# Reading an antibody interface on a LITAF domain-containing protein

We began with an antibody Fv modelled against a LITAF domain-containing protein from Saprolegniaceae.

Target sequence: MYRNWTVFCNGCKTKLVDYGKRGSGTSSLVKLLPERILKSYFPPSAPMGTCPHCANVFARPMLYKGQPAWKLMTQKIFVKK

Starting design: VH: QVQLQESGPGLVKPSETLSLTCTVSGGSISDDVWSWIRQPPGKGLEWIGYINSEGYAIYNPSLKSRVTISVDTSKKQFSLKLSSVTAADTAVYYCARRPSGDSAVAFDIWGQGTMVTVSS VL: QSALTQPASVSGSPGQSITISCTGTSSDVRYLSVVSWYQQHPGKAPKFMIYDVSKRPSGVSNRFSGSKSGNTASLTISGLQAEDEADYYCSSPISSNPLAFGGGTKLTVL

Folding the sequences together gives this model.
């Protein structure tokens, strides 16, 4: 069902999360849903949305269908499928 | 045109706290990542730490126990405090910008640098 | 000791090409894809020359080029000129440090 995409900070190339992407492999990743984060590379208590290695801000809080999510700044990340 | 200027005391006594401010003019602090970098006389560059506009800081592991970087976005300033200084902390201190764009690990704008001497 | 290794010095004659290396460990290979290079003349702040291995910022001469092979990044200066005499630093994240500079290379133009 989900494809495992690894999300990287574009600024310093460190891994951020492994993410379960639904849909075609050609669609862009534009948001992170908490339930689809398969693995986090963040240290404990580090806030999602800022790279814990280089401080690059890559996402902002948002609501998706009334639930917490993060809106990606797509130029600040890259993915590896 | 964004410009950076370091300010603070040029002489600090051993065991005291080095305190510097970087003032940003010609732009805003939002989105970019701001850094302190130092260079002892005749030696190479050493990265001290990053801070973003939300106040999230990341430090060089070798200095982490003694360093604090802070930001005041309304004053367009970020600061460095380095505690318990010794002669090894004598250096030119630079502030620098790391832009937030997709090309973003380079320091594209530097201050002129300020010499700080640690002397008894 | 610097985590990114550069030669202490290199030299060349006007009009020649020279190359400055910057070598990390095998665990640093991914990070070196974002290596940047700085030129520093005596008494001056470093100047931003190359980013993301090979990209030049606006206003930097095309005589400056960058490349990478494995865990070694390289800065090449073609058509060497007297004003190129300076110290050169590479910089990159590394496995052990969010950011590291190389030890620096003094370029002498003969």
């Amino acid at each position: 069902m989900y494809r495992n995409w690894t999300v990287f900070c574009n600024g310093c190339k460190t891994k951020l999360v492994d993410y379960g992407k639904r849909g075609s492999g050609t669609s862009s990743l534009v948001k992170l849903l908490p339930e689809r984060i398969l693995k986090s590379y963040f240290p404990p208590s580090a806030p999602m949305g800022t790279c814990p290695h280089c401080a690059n801000v890559f996402a902002r809080p948002m609501l998706y269908k009334g639930q917490p999510a993060w809106k990606l700044m797509t130029q600040k990340i890259f993915v590896k499928k | 045109q964004v410009q950076l200027q370091e300010s603070g005391p040029g002489l600090v006594k051993p065991s005291e706290t080095l305190s510097l401010t970087c003032t940003v003019s010609g732009g805003s602090i939002s989105d970019d990542v701001w850094s302190w970098i130092r260079q002892p006389p005749g030696k190479g560059l050493e990265w001290i730490g990053y801070i973003n506009s939300e106040g999230y800081a990341i430090y060089n592991p070798s200095l982490k126990s003694r360093v604090t970087i802070s930001v005041d976005t309304s004053k367009k300033q970020f600061s460095l405090k380095l505690s318990s200084v010794t002669a090894a902390d004598t250096a030119v201190y630079y502030c620098a910008r790391r832009p937030s764009g997709d090309s973003a690990v380079a320091f594209d704008i530097w201050g002129q640098g300020t010499m700080v001497t640690v002397s008894s | 000791q610097s985590a990114l290794t550069q030669p202490a010095s290199v030299s060349g004659s006007p009009g020649q090409s020279i190359t400055i290396s910057c070598t990390g460990t095998s665990s640093d290979v991914r990070y070196l894809s974002v290596v940047s290079w700085y030129q520093q003349h005596p008494g001056k702040a470093p100047k931003f020359m190359i980013y993301d291995v090979s990209k030049r910022p606006s206003g930097v001469s095309n005589r400056f080029s960058g490349s990478k092979s494995g865990n070694t990044a390289s800065l090449t200066i073609s058509g060497l000129q007297a004003e190129d005499e300076a110290d050169y630093y590479c910089s990159s994240p590394i496995s052990s440090n969010p950011l590291a500079f190389g030890g620096g290379t003094k370029l002498t133009v003969l």

Every structure and binding outcome here came from computation, and none was measured. Numbering runs sequentially along each chain, and binder residues are marked VH or VL.

The Fv sat mainly on the target's loops. In CDR-H2, VH Y56 and I58 covered much of target P47 to A55, VH Y50 touched C54, and VH N52 hydrogen-bonded to the A55 backbone. From CDR-H3, VH R98 bonded to the backbone of target C54, while VH D31 and E54 formed salt bridges with target R60. Alongside, VL R30, V34, P93 and P98 met target C12, K13 and H53.

A script chose the mutations, and each variant was compared with the parent sequence, meaning the best design up to that point.

## 1. VL S33Y/P98N

Set against the parent sequence, VL S33Y/P98N was predicted to be a far weaker binder. VL S33 in CDR-L1 had grazed target K13, and VL P98 in CDR-L3 had rested on target H53. The variant could not be placed reliably. A bulky tyrosine or the loss of proline's rigidity might explain that, but we could not separate them. The parent stayed.

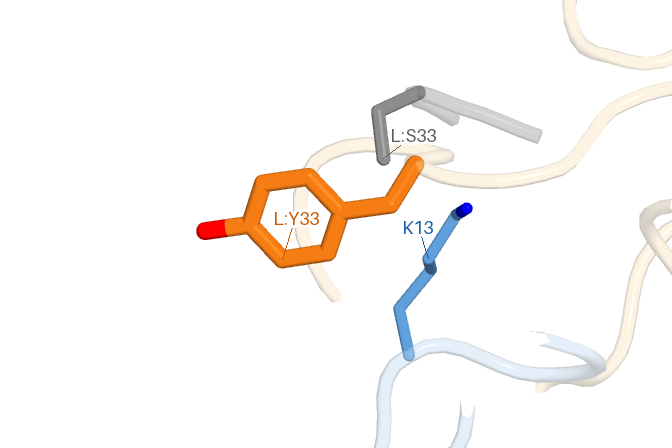
VL S33Y near target K13, with the old side chain gray, the new one orange and target residues blue. Dashes in these pictures mark polar contacts in a single prediction; the discussion ignores those that don't recur across predictions.

## 2. VH S100H with VL N97Q

The computed binding outlook for VH S100H with VL N97Q was roughly neutral. In CDR-H3, VH S100 had bonded to target K76 through its backbone. Histidine also bonded to K76 and lay against target N56 and V57, but VH V105 lost target C12. VL Q97 only brushed target H53, as the asparagine had. The pair was not kept.

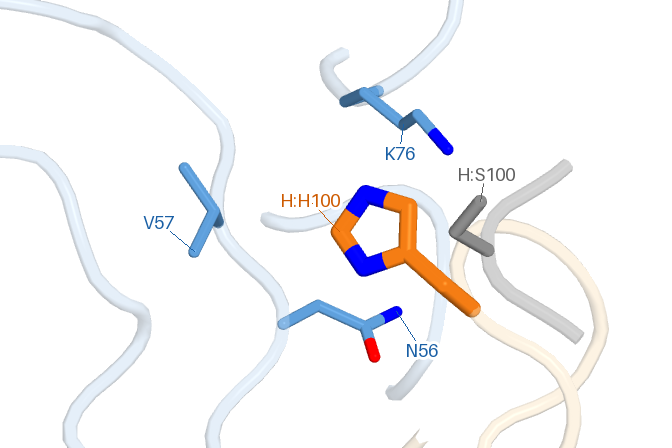
VH S100H with target N56, V57 and K76.

## 3. VH S100D/V105T

For VH S100D/V105T, predicted binding was higher. The aspartate formed a salt bridge with target K76, a natural pairing of charges. VH T105 gave up the valine's contact with target C12, but neighbouring VH A104 settled against C12 and made a backbone-to-backbone hydrogen bond with target G11. Either mutation could have driven the gain, and both entered the parent sequence.

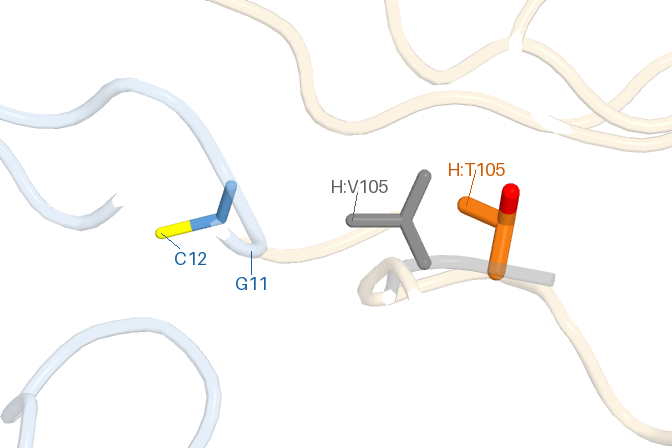
VH V105T with target G11 and C12.

## 4. VL I94L

With VL I94L, modelled affinity increased relative to the parent. The isoleucine in CDR-L3 had hardly reached target H53. After the swap, the backbones of both VL L94 and VL N97 hydrogen-bonded to it. Leucine branches farther from the main chain, so it may have let the loop settle into a better shape. We carried it forward.

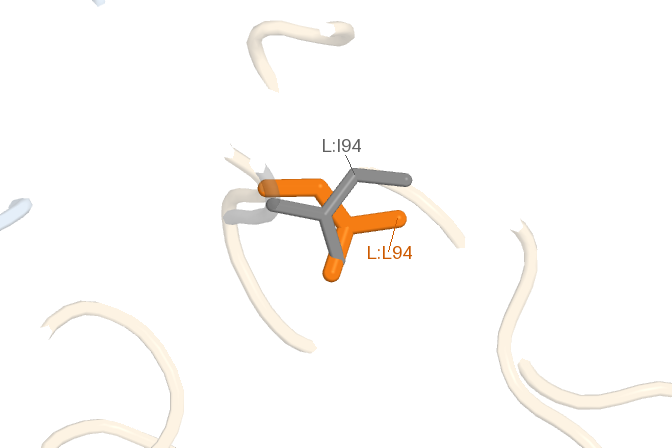
VL I94L, with no target residue close enough to draw.

## 5. VH D100G with VL Y31F

VH D100G with VL Y31F was predicted to bind about as well as the parent. Glycine dropped the salt bridge and only skimmed target N56 and K76. In CDR-L1, VL Y31 had lain on target K13 and T14, hydrogen-bonding to T14; phenylalanine kept the packing without the bond. Both polar contacts looked dispensable, unless the mutations offset each other. Neither mutation was retained.

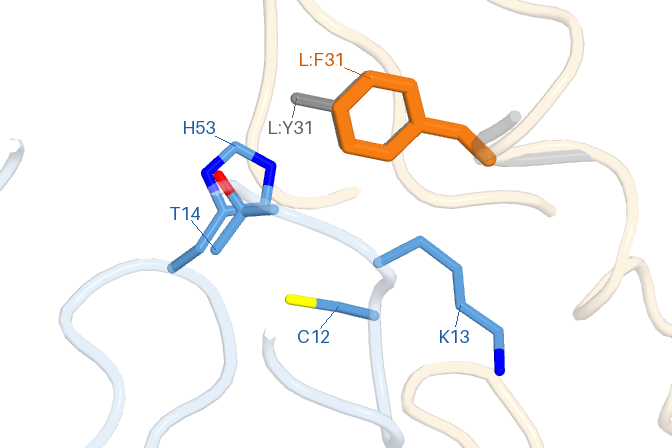
VL Y31F with target C12, K13, T14 and H53.

## 6. VH D100N

For VH D100N alone, the expected effect on binding was neutral. Asparagine has nearly aspartate's shape without its charge, and the salt bridge to target K76 faded to a glancing contact. This suggested that the bridge contributed little, and that we should not credit it for the gain in variant 3. The aspartate stayed.

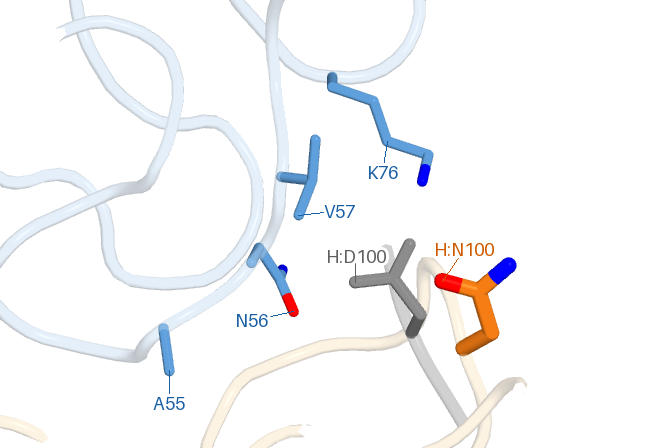
VH D100N with target A55, N56, V57 and K76.

## 7. VH D32Y/S103T

Computed binding rose with VH D32Y/S103T. VH position 32, in CDR-H1, had no lasting target contact before or after, and VH T103 lost the serine's faint touch on target G11. Elsewhere in CDR-H3, VH D100 came to rest on target N56 and VH D102 on Q75, while VH R98 and A104 lost their packing on C54 and C12. The benefit was perhaps indirect, through loop shape, and could not be assigned to either mutation. Both joined the parent sequence.

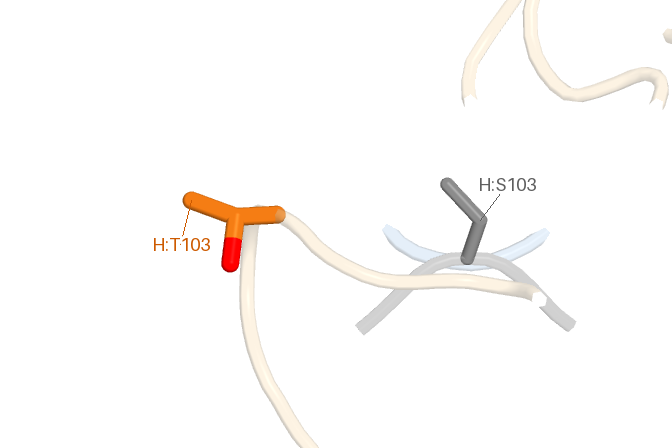
VH S103T, with the old binder laid onto the new pose and no target residue near enough to draw.

## 8. VH Y56N

VH Y56N sharply decreased predicted affinity. The CDR-H2 tyrosine had spread across target P47, T50, P52 and A55, and with asparagine no dependable pose emerged. An aromatic face suits such a proline-rich, largely nonpolar patch, which a small amide probably could not cover. We kept the tyrosine.

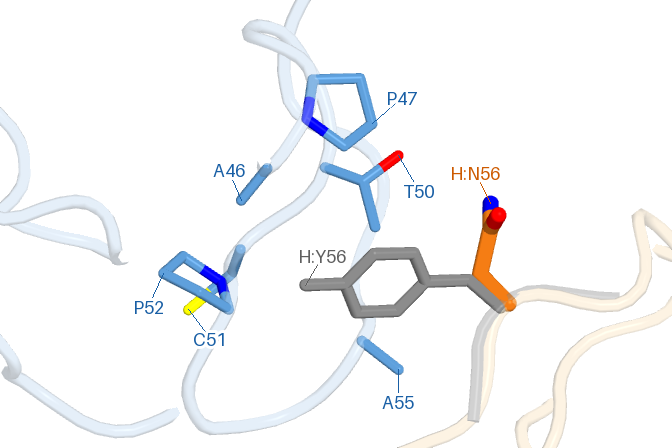
VH Y56N laid onto the earlier design's pose, with target A46, P47, T50, C51, P52 and A55.

## 9. VH G101T

Against the parent, VH G101T was modelled as a much weaker binder. This CDR-H3 glycine had only lightly touched target G11, N56 and K76, yet threonine left the complex without a trustworthy pose. The loop may have needed glycine's small size or its backbone freedom. The glycine remained.

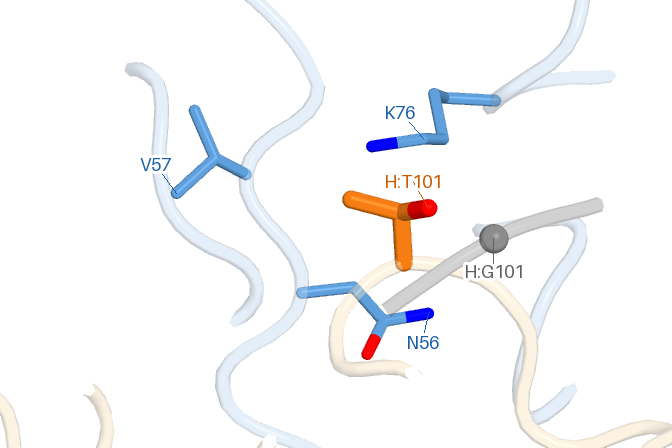
VH G101T laid onto the earlier design's pose, with target N56, V57 and K76.

## 10. VL Y31S

The predicted binding outlook for VL Y31S was negative. Serine held none of the tyrosine's contacts with target K13 and T14. VL R30 shifted too, leaving target F8 and K13 for T14 and H53. Since phenylalanine had been tolerated in variant 5, the ring seemed to matter more than the hydroxyl. The parent was unchanged.

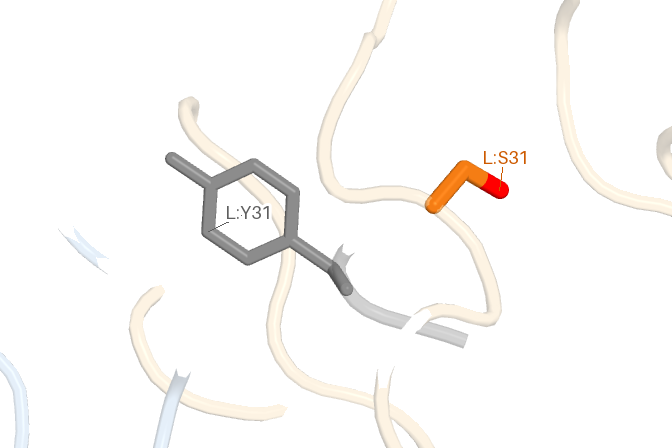
VL Y31S, with the old binder laid onto the new pose and no target residue within drawing range.

## 11. VH R98N with VL S33N

For VH R98N with VL S33N, expected binding was far lower. VH R98 had hydrogen-bonded to target N56 and the C54 backbone, whereas the shorter asparagine made no stable contact. VL N33 lost the serine's slight touch on target K13. VH D100 and D102 also let go of target N56, V57 and Q75, although VH T105 and VL V34 gained C12. Losing arginine's reach was a plausible cause, but was not tested alone. Both mutations were dropped.

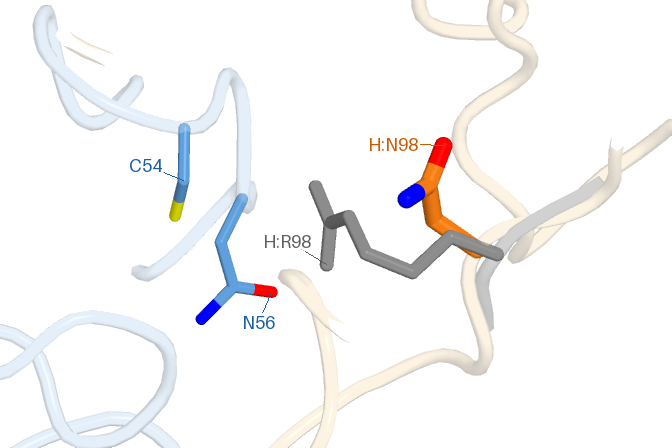
VH R98N with target C54 and N56.

## 12. VL V34L

With VL V34L, computed affinity fell far below the parent's. The CDR-L1 valine had sat against target K13, and leucine touched both K13 and C12. The contacts did not explain the decline, though the longer side chain may have crowded a snug site. Valine was retained.

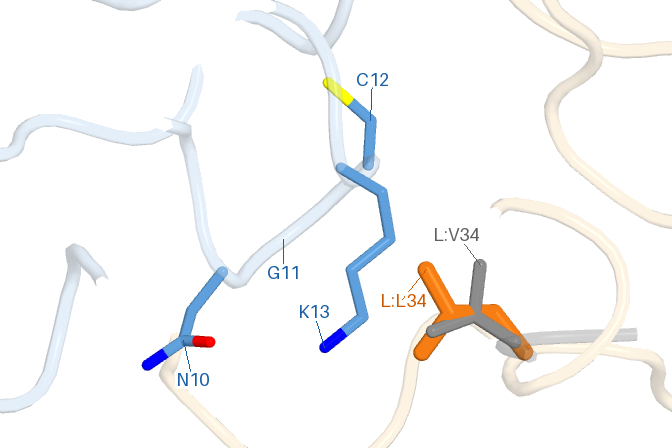
VL V34L with target N10, G11, C12 and K13.

## 13. VL P93D

VL P93D was predicted to bind far more weakly than the parent. The proline had rested on target C12, and the aspartate variant yielded no credible pose. The swap put a charge at a nonpolar contact and removed a restraint on CDR-L3, either of which could have hurt. We kept the proline.

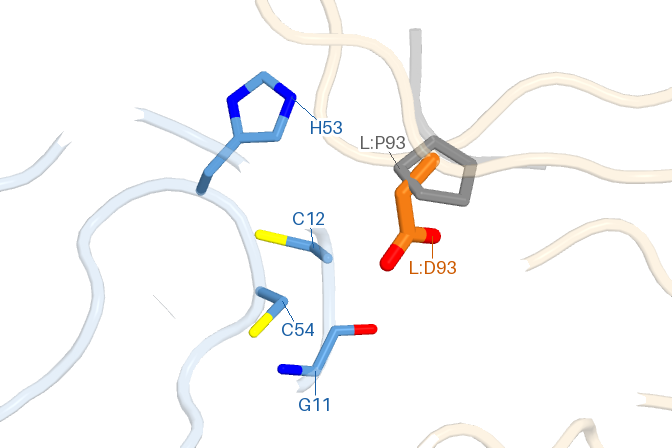
VL P93D laid onto the earlier design's pose, with target G11, C12, H53 and C54.

## 14. VH Y50S with VL S33E

The modelled outlook for VH Y50S with VL S33E was strongly negative. Serine lost the tyrosine's contact with target C54, and VL E33 still only grazed target K13, despite their opposite charges. VH I58, VH D102 and VL R30 lost target P52, Q75 and F8, respectively. Removing the ring may have left a gap, although the glutamate could also have contributed. The parent stood.

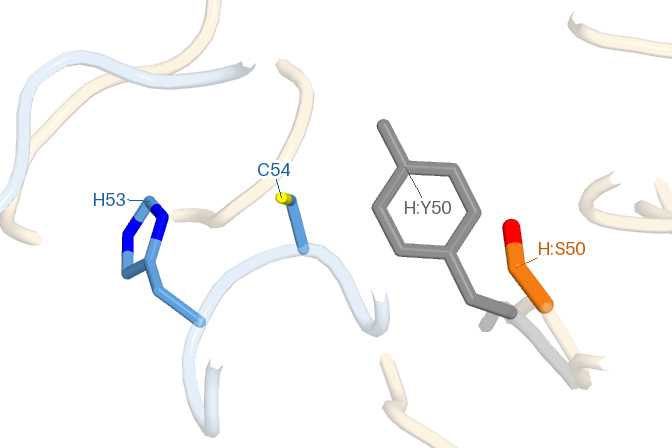
VH Y50S with target H53 and C54.

## 15. VH G101T with VL Y31G

For VH G101T with VL Y31G, predicted binding was much lower. VH G101 had skirted target G11, N56 and K76, and VL Y31 had covered target K13 and T14. The variant had no reliable pose. Because VH G101T had done the same alone, we learned little about removing the tyrosine. Neither mutation was kept.

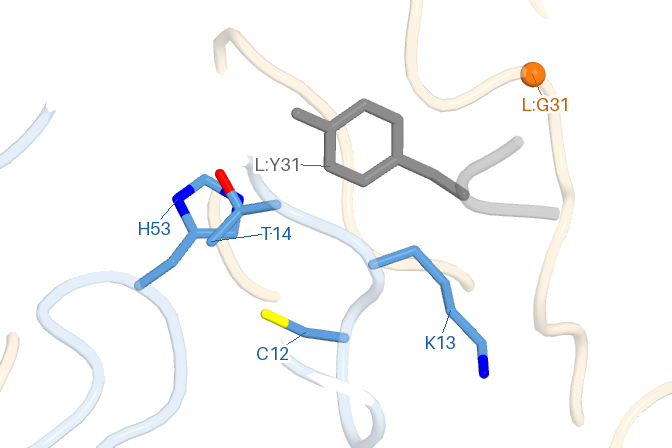
VL Y31G laid onto the earlier design's pose, with target C12, K13, T14 and H53.

## 16. VH Y50F with VL P93I

With VH Y50F and VL P93I, expected affinity dropped steeply. Phenylalanine preserved the contact with target C54, and isoleucine kept target C12 while adding H53. However, VH D102 lost target Q75, and VL R30 lost both target F8 and its bond to the K13 backbone. Nonpolar replacements may have been unable to preserve the wider fit, though we could not tell which was responsible. The pair was set aside.

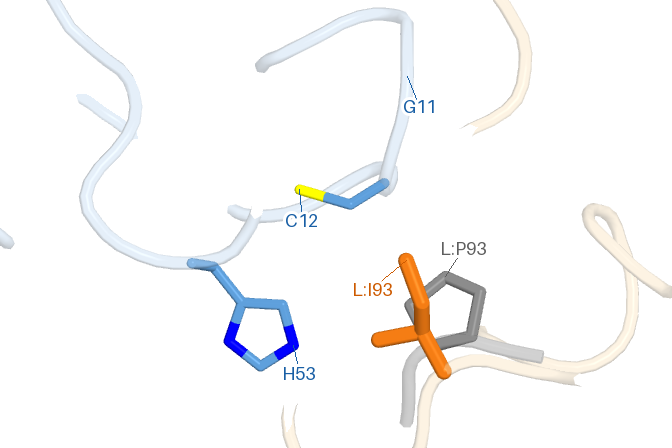
VL P93I with target G11, C12 and H53.

## What this target wants

The best design was variant 7, carrying VH D32Y/S100D/S103T/V105T and VL I94L. It had a confidently modelled interface and was predicted to bind far better than the start.

Final design: VH: QVQLQESGPGLVKPSETLSLTCTVSGGSISDYVWSWIRQPPGKGLEWIGYINSEGYAIYNPSLKSRVTISVDTSKKQFSLKLSSVTAADTAVYYCARRPDGDTATAFDIWGQGTMVTVSS VL: QSALTQPASVSGSPGQSITISCTGTSSDVRYLSVVSWYQQHPGKAPKFMIYDVSKRPSGVSNRFSGSKSGNTASLTISGLQAEDEADYYCSSPLSSNPLAFGGGTKLTVL

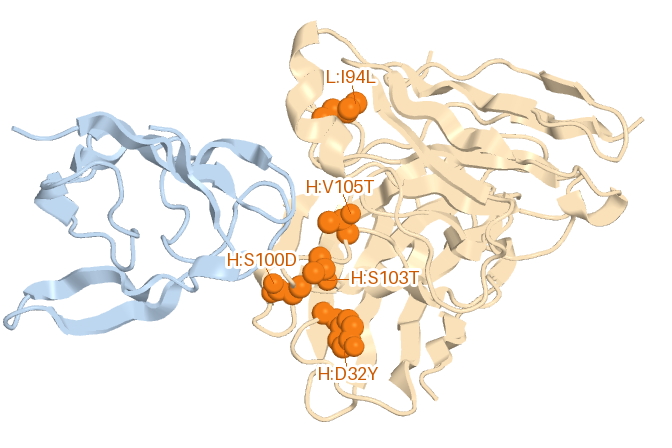
The whole final complex, with the target pale blue, the binder pale orange and the side chains that differ from the start as orange spheres.

The predictions favored aromatic cover at VH Y56, over target P47, T50, P52 and A55, and at VL Y31, over target K13 and T14. They also favored compact side chains at VH G101 and VL V34, proline at VL 93 beside target C12, and leucine at VL 94, where CDR-L3 offered its backbone to target H53. Keeping VH Y50 and the long hydrogen-bond donor VH R98 against target C54 looked prudent, though both were changed only in pairs. VH 100, facing target K76, did not appear to need a charge.

The changes the predictions disfavored were trading those aromatic rings for small polar groups, enlarging VH G101 or VL V34, and replacing VL P93. An extra contact was no guarantee of better computed binding, and the gains seemed to come from how the loops fitted as a whole.